# Fitting a minibinder to a Vibrio Lipo-like protein

An arginine sits at the very end of our target, a Lipo-like protein from Vibrio. It offers a binder both a charged tip to pair with and a long stem to lean on.

The target sequence: MTMNLRNWMLATAMGVLLAGCAQTESDAVKANMAENTEMVEVTGTLAYRERIALPENAEVTVTLEDTSLADAKAVVLDTQTFMTEGKQVPFSFSLNYDSADIDPRHTYNVRAQIRVNGKLRFTTDTAVRVITDIEQTHDVAIQLVGVR

The starting design, a helical minibinder of 94 residues: DIIAPPLFAEAKFTYIILEILAEEEEYDEKDLETVEKAYARVQELIDKFYEEVEKNGVPEELIEIFDRIAYEALDLAEYLIEEIKEEAAEKAAQ

Computed backbone of the complex, before any changes:
């Protein structure tokens, strides 16, 4: 009499071992959704004005930072790193943050660097504010300057 | 409840550029231009900061921190300007 709840209910119970995992994953998803209630995107492009082609091994790094603590290092919220592979500016980027990590009184910036053979070639030299600026900026066009 | 103004981040970014250049063994004229622009940028940030201090007041703790960041950047830029010019003079004397 008891046995014919069939594979589906046992699979459900097994997926609830998964309920372990799936409850943990489901709980982790809910906890992540409640704890990391919403992942929000900061997107944009980066470029420089110099008419210089980048080699294939140029490395682009884009970082979303909290720079609010005057006497402390910036706190990194997200980073995207990629090689140019023969592509040239402008480059697109996408950074993500957990909305739960945002303090509305804090200052958040996007910073970008291009390195060639470990040496800095281009960098942001101004504060590109996002998220908590008055416009609540989430899409930026970043202009880098040449260092060398 | 006063948040550090965004110009603190600009001063720190400028210092990072100077710090990276300070690790180089050899310099060229583009490096001198970069350091001179950084020096001028920090001077501009100092002027902006002290206009804000005069106009609105700023907590003394923030003033002390900004002074440290900004004047360390100026000192490093001055050092680099001297090093780069000295290197160029030695090269011309060869």
């Amino acid at each position: 009499m008891t046995m014919n709840l069939r594979n589906w209910m046992l699979a459900t119970a097994m997926g609830v071992l998964l309920a372990g995992c799936a409850q943990t994953e489901s709980d982790a998803v809910k906890a992540n959704m409640a704890e990391n209630t919403e992942m929000v995107e900061v997107t944009g492009t980066l470029a420089y004005r110099e008419r210089i082609a980048l080699p294939e091994n140029a490395e682009v790094t884009v970082t979303l930072e909290d720079t609010s603590l005057a006497d402390a290092k910036a706190v990194v919220l997200d980073t995207q790193t990629f090689m140019t592979e023969g592509k040239q500016v402008p480059f697109s980027f996408s950074l993500n943050y957990d909305s739960a990590d945002i303090d509305p009184r804090h200052t958040y910036n996007v910073r970008a660097q291009i390195r060639v053979n470990g040496k800095l070639r281009f960098t942001t030299d101004t504060a590109v504010r996002v998220i908590t600026d008055i416009e609540q900026t989430h899409d930026v066009a970043i202009q880098l300057v040449g260092v060398r | 409840d006063i948040i550090a103004p965004p110009l603190f981040a600009e001063a720190k970014f400028t210092y990072i550029i100077l710090e990276i250049l300070a690790e180089e063994e050899e310099y060229d004229e583009k490096d001198l231009e970069t350091v001179e622009k950084a020096y001028a940028r920090v001077q501009e940030l100092i002027d902006k900061f002290y206009e804000e201090v005069e106009k609105n007041g700023v907590p003394e703790e923030l003033i002390e921190i900004f002074d440290r960041i900004a004047y360390e950047a100026l000192d490093l830029a001055e050092y680099l300007i001297e090093e780069i010019k000295e290197e160029a003079a030695e090269k011309a004397a060869q």

All structures and binding effects here come from computed models of the complex, not from measurements. Each step mutates the working design, meaning the best binder so far.

## T34->V

Binder T34, on helix 2, hydrogen-bonds to the backbone of target V147. Does T34->V show enhanced predicted affinity over the starting design? Yes, and it becomes the working design.

The valine only grazes the target, but the binder shifts, bringing its A9, K12 and I16 against target T107, T67 and R111, respectively. The gain may come from this reseating of helix 1.

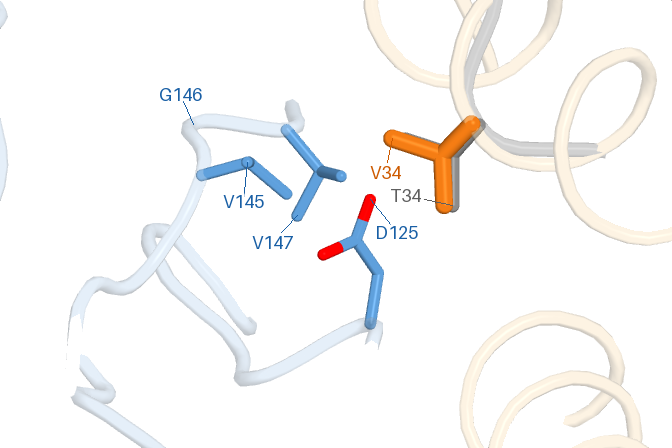
T34->V near target D125 and V145 to V147, with the old side chain overlaid in gray, the new one in orange and target residues in blue. Dashes in these pictures mark polar contacts in a single prediction; the discussion ignores those that don't recur across predictions.

## K30->E

Binder K30, on helix 2, rests against target G146 and V147. Does K30->E retain less affinity than the working design? Yes, it is predicted to retain less.

The glutamate forms a salt bridge with target R121, but the old packing goes, as does that of binder E24 on target L120. The new charge pair apparently cannot cover the losses.

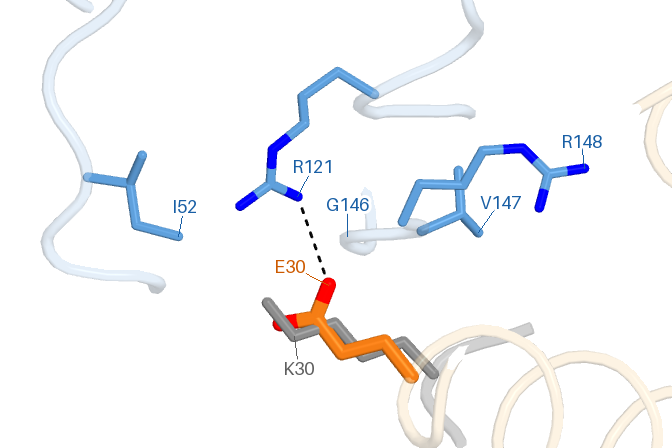
K30->E among target I52, R121, G146, V147 and R148.

## A9->H + I69->F

Binder A9, on helix 1, nestles against target T67 and T107, while binder I69, on helix 3, grazes target A70. Would A9->H + I69->F bind more weakly or more strongly? More weakly, the models suggest.

The histidine hydrogen-bonds to both threonines, and the phenylalanine finds no stable partner. Either larger side chain may fit poorly, but this step cannot separate them.

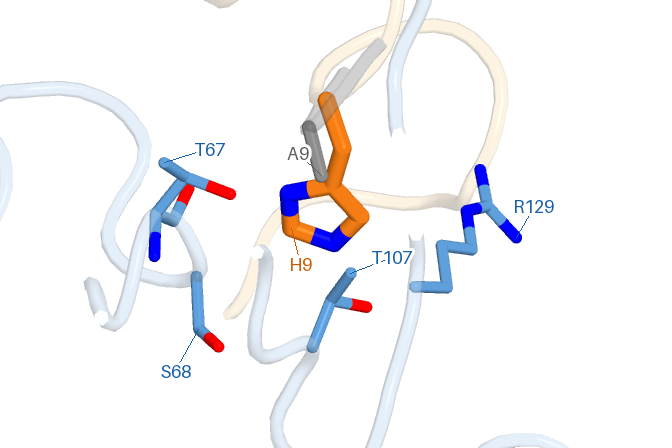
A9->H beside target T67, S68, T107 and R129.

## I3->Y + K37->A

Binder I3, on helix 1, touches target H106, and binder K37, on helix 2, forms a salt bridge with target D125. Does I3->Y + K37->A raise predicted binding? It doesn't; it lowers it.

The tyrosine adds contact with target S68, the alanine gives up the salt bridge, and the binder moves. The lost charge pair is a plausible cause, though neither mutation is tested alone.

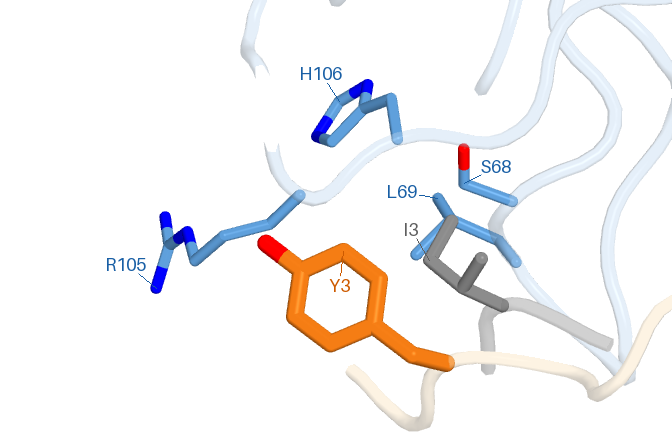
I3->Y near target S68, L69, R105 and H106, with the old binder laid onto the new pose.

## D28->R + K30->A

Binder D28, in the loop before helix 2, leans on target R148, and binder K30 on target G146 and V147. Does D28->R + K30->A enhance affinity? No, predicted affinity is diminished.

The new arginine still touches target R148, while the alanine loses its hold. Missing lysine packing would fit the K30->E result, but repulsion between the arginines could also contribute.

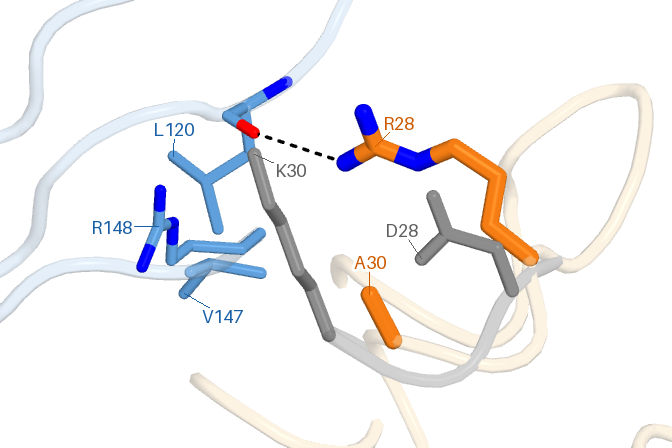
D28->R + K30->A near target L120, V147 and R148, with the old binder laid onto the new pose.

## I2->N

Binder I2, near the N-terminus, brushes the target loop from S68 to D71. Does I2->N retain less affinity than the working design? No, it is predicted to hold far more, and the mutation is carried forward.

The asparagine makes no lasting contact. However, binder F8 now packs against target S68 and L69, and the backbone of binder A9 hydrogen-bonds to target T67. Removing the isoleucine may let helix 1 settle against this loop.

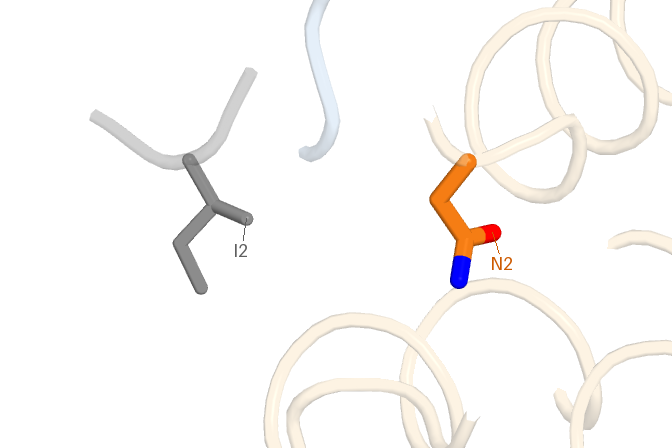
I2->N, with the old binder laid onto the new pose and no target residue close enough to draw.

## K12->F

Binder K12, on helix 1, lies against target T67 and K73 and hydrogen-bonds to the backbone of target L69 and A72. Would K12->F bind more weakly or more strongly? Far more weakly, by prediction.

The variant cannot be placed reliably on the target. A lysine's amino group can donate hydrogen bonds to backbone carbonyls and a phenyl ring cannot, so the mutation probably removes an anchor.

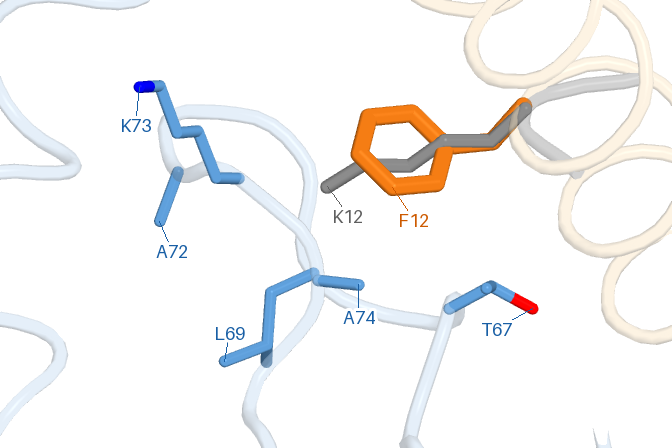
K12->F laid onto the earlier pose, beside target T67, L69, A72, K73 and A74.

## E19->D

Binder E19, on helix 1, has no consistent partner on the target. Does E19->D raise binding? It doesn't; predicted binding is flat, and E19 stays.

The aspartate is equally unengaged. Shortening such a side chain while keeping its charge presumably changes little.

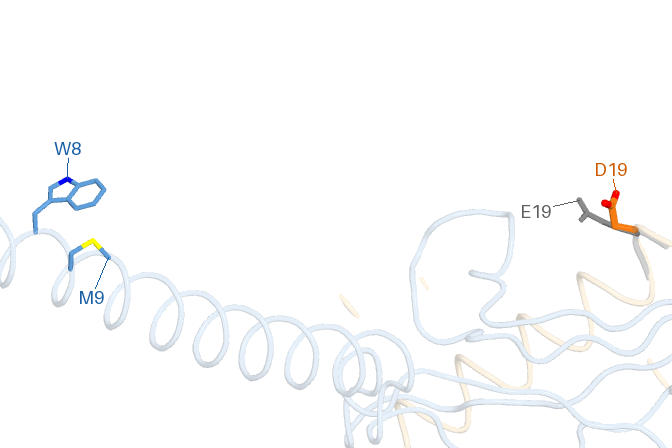
E19->D with target W8 and M9.

## D28->P + D31->M

Binder D28 and nearby D31, on helix 2, both touch target R148 and hydrogen-bond to its backbone, and D31 also pairs with its charge. Does D28->P + D31->M show enhanced predicted affinity? Yes, and both mutations join the working design.

The proline rests against target R148, while the methionine just reaches target V147. Binder E26 takes over the salt bridge to R148, and binder K30 gains one with target E50. This rearrangement may explain the gain, though neither mutation can be credited alone.

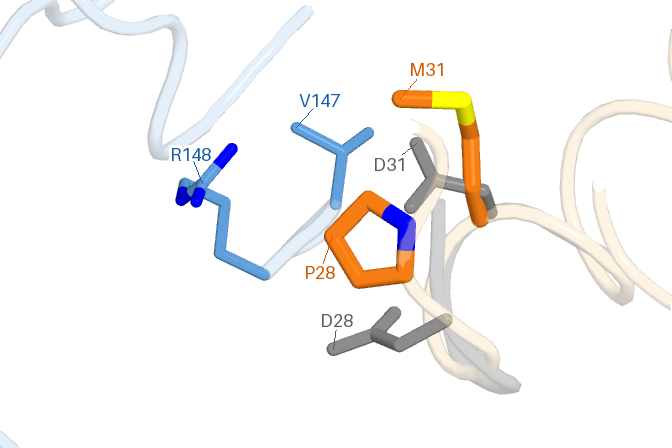
D28->P + D31->M beside target V147 and R148.

## K37->R

Binder K37 pairs with target D125 and now hydrogen-bonds to target T126. Does K37->R retain less affinity? No, it retains about the same in the models, so the lysine stays.

Arginine keeps the salt bridge but not the hydrogen bond, suggesting that positive charge is what counts here.

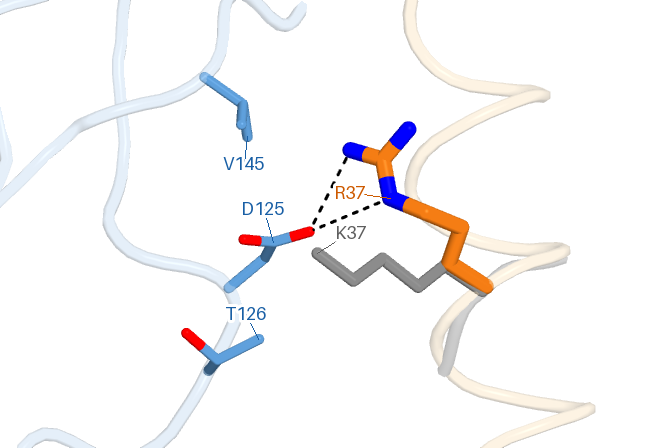
K37->R beside target D125, T126 and V145.

## R68->L

Binder R68, on helix 3, by now only skims target A70. Would R68->L bind more weakly or more strongly? Probably neither: the predictions are roughly equal, and R68 remains.

The leucine has no stable contact, and there seems to have been little to lose.

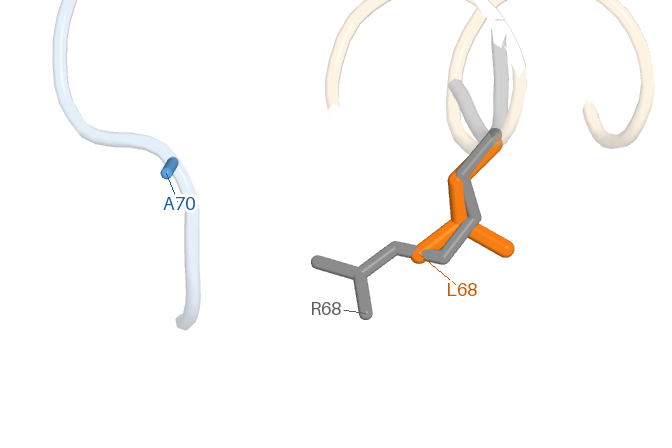
R68->L near target A70.

## P6->A

Binder P6, on helix 1, lightly touches target T107 and R129. Does P6->A raise binding? It doesn't; computed binding is flat, and the proline is kept.

Alanine makes the same glancing contacts, so the ring appears dispensable.

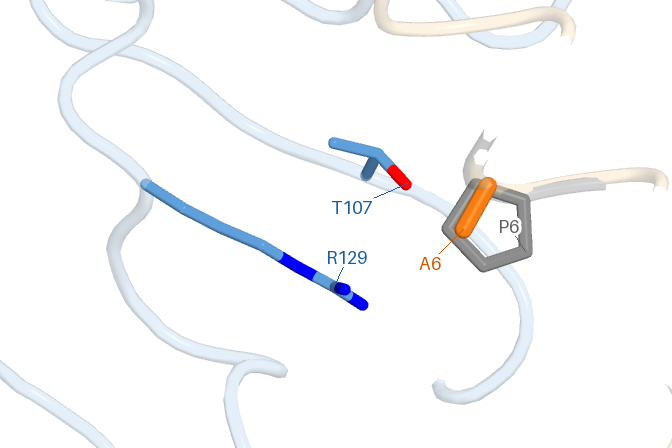
P6->A near target T107 and R129.

## I65->V

Binder I65, on helix 3, sits against target A70. Does I65->V enhance affinity over the working design? No, predicted affinity is comparable, and I65 stays.

The shorter valine loses the contact at no evident cost, suggesting that it contributes little.

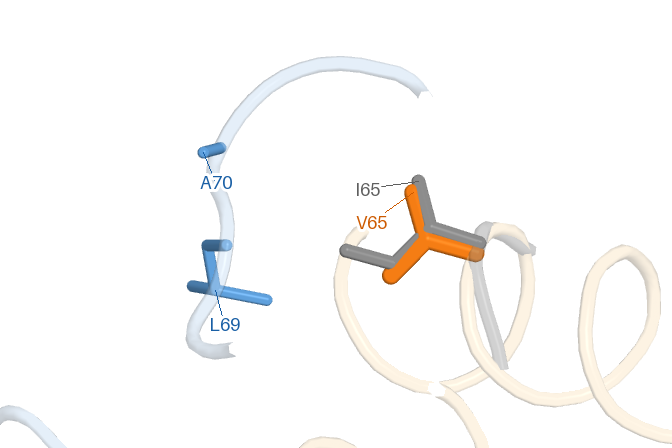
I65->V near target L69 and A70.

## P28->Y

Binder P28 lies in the loop against target R148. Does P28->Y retain less affinity? Yes, it is predicted to retain far less.

The models give no trustworthy placement, so there are no new contacts to read. Aspartate and arginine both allowed docking in earlier designs, so tyrosine's bulky ring may be at fault, perhaps together with the loss of proline's rigidity.

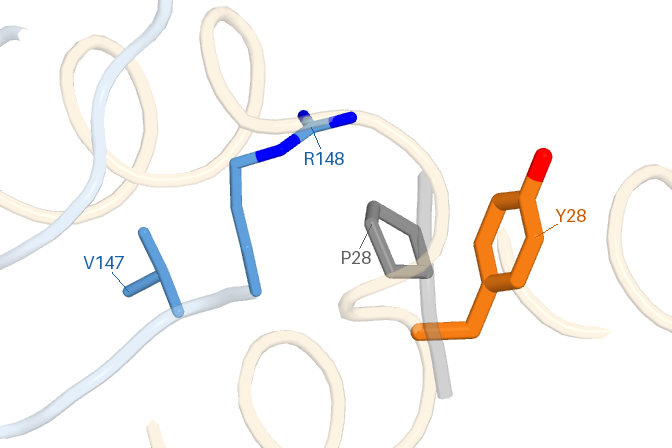
P28->Y laid onto the earlier pose, beside target V147 and R148.

## I20->L

Binder I20, on helix 1, presses on target R111, in a strand. Would I20->L bind more weakly or more strongly? Probably neither; modelled binding is roughly equal, and I20 is retained.

The leucine meets target L120 instead, apparently trading one nonpolar contact for another.

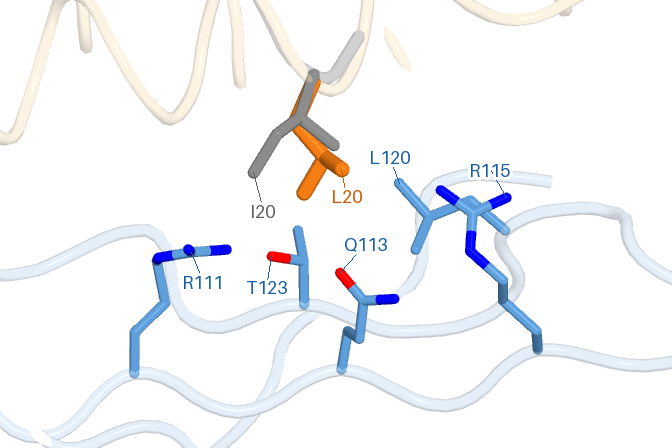
I20->L among target R111, Q113, R115, L120 and T123.

## What this target wants

The best design overall carries I2->N + D28->P + D31->M + T34->V and is predicted to bind far better than the start.

Its sequence: DNIAPPLFAEAKFTYIILEILAEEEEYPEKMLEVVEKAYARVQELIDKFYEEVEKNGVPEELIEIFDRIAYEALDLAEYLIEEIKEEAAEKAAQ

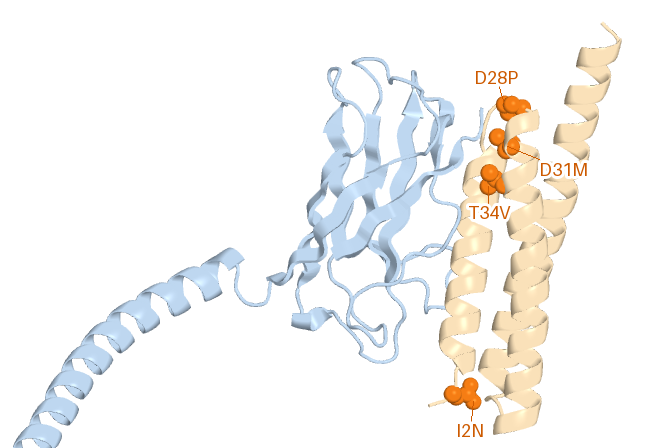
The final complex, with the target in pale blue, the binder in pale orange and the mutated side chains as orange spheres.

The predictions favor a nonpolar face on helix 1. Binder F8 and A9 meet the target's T67 to L69 stretch, binder F13, I16, I17 and I20 gather around target R111, and binder L21 touches target V147. They also favor a lysine at binder position 12 to bond with the target's loop backbone, and probably a positive charge at 37 facing target D125.

Around target R148, the preferred binder has an acidic E26, a compact P28 alongside M31, and a K30 that packs on the target's tail while reaching target E50. Asparagine at binder position 2 and valine at 34 seem to help indirectly, through the seating of helix 1.

The models argue against phenylalanine at binder position 12, tyrosine at 28 and glutamate at 30, and less certainly against enlarging A9 or trimming K30 or K37 to alanine. They are indifferent to the mutations tried at 6, 19, 20, 65 and 68.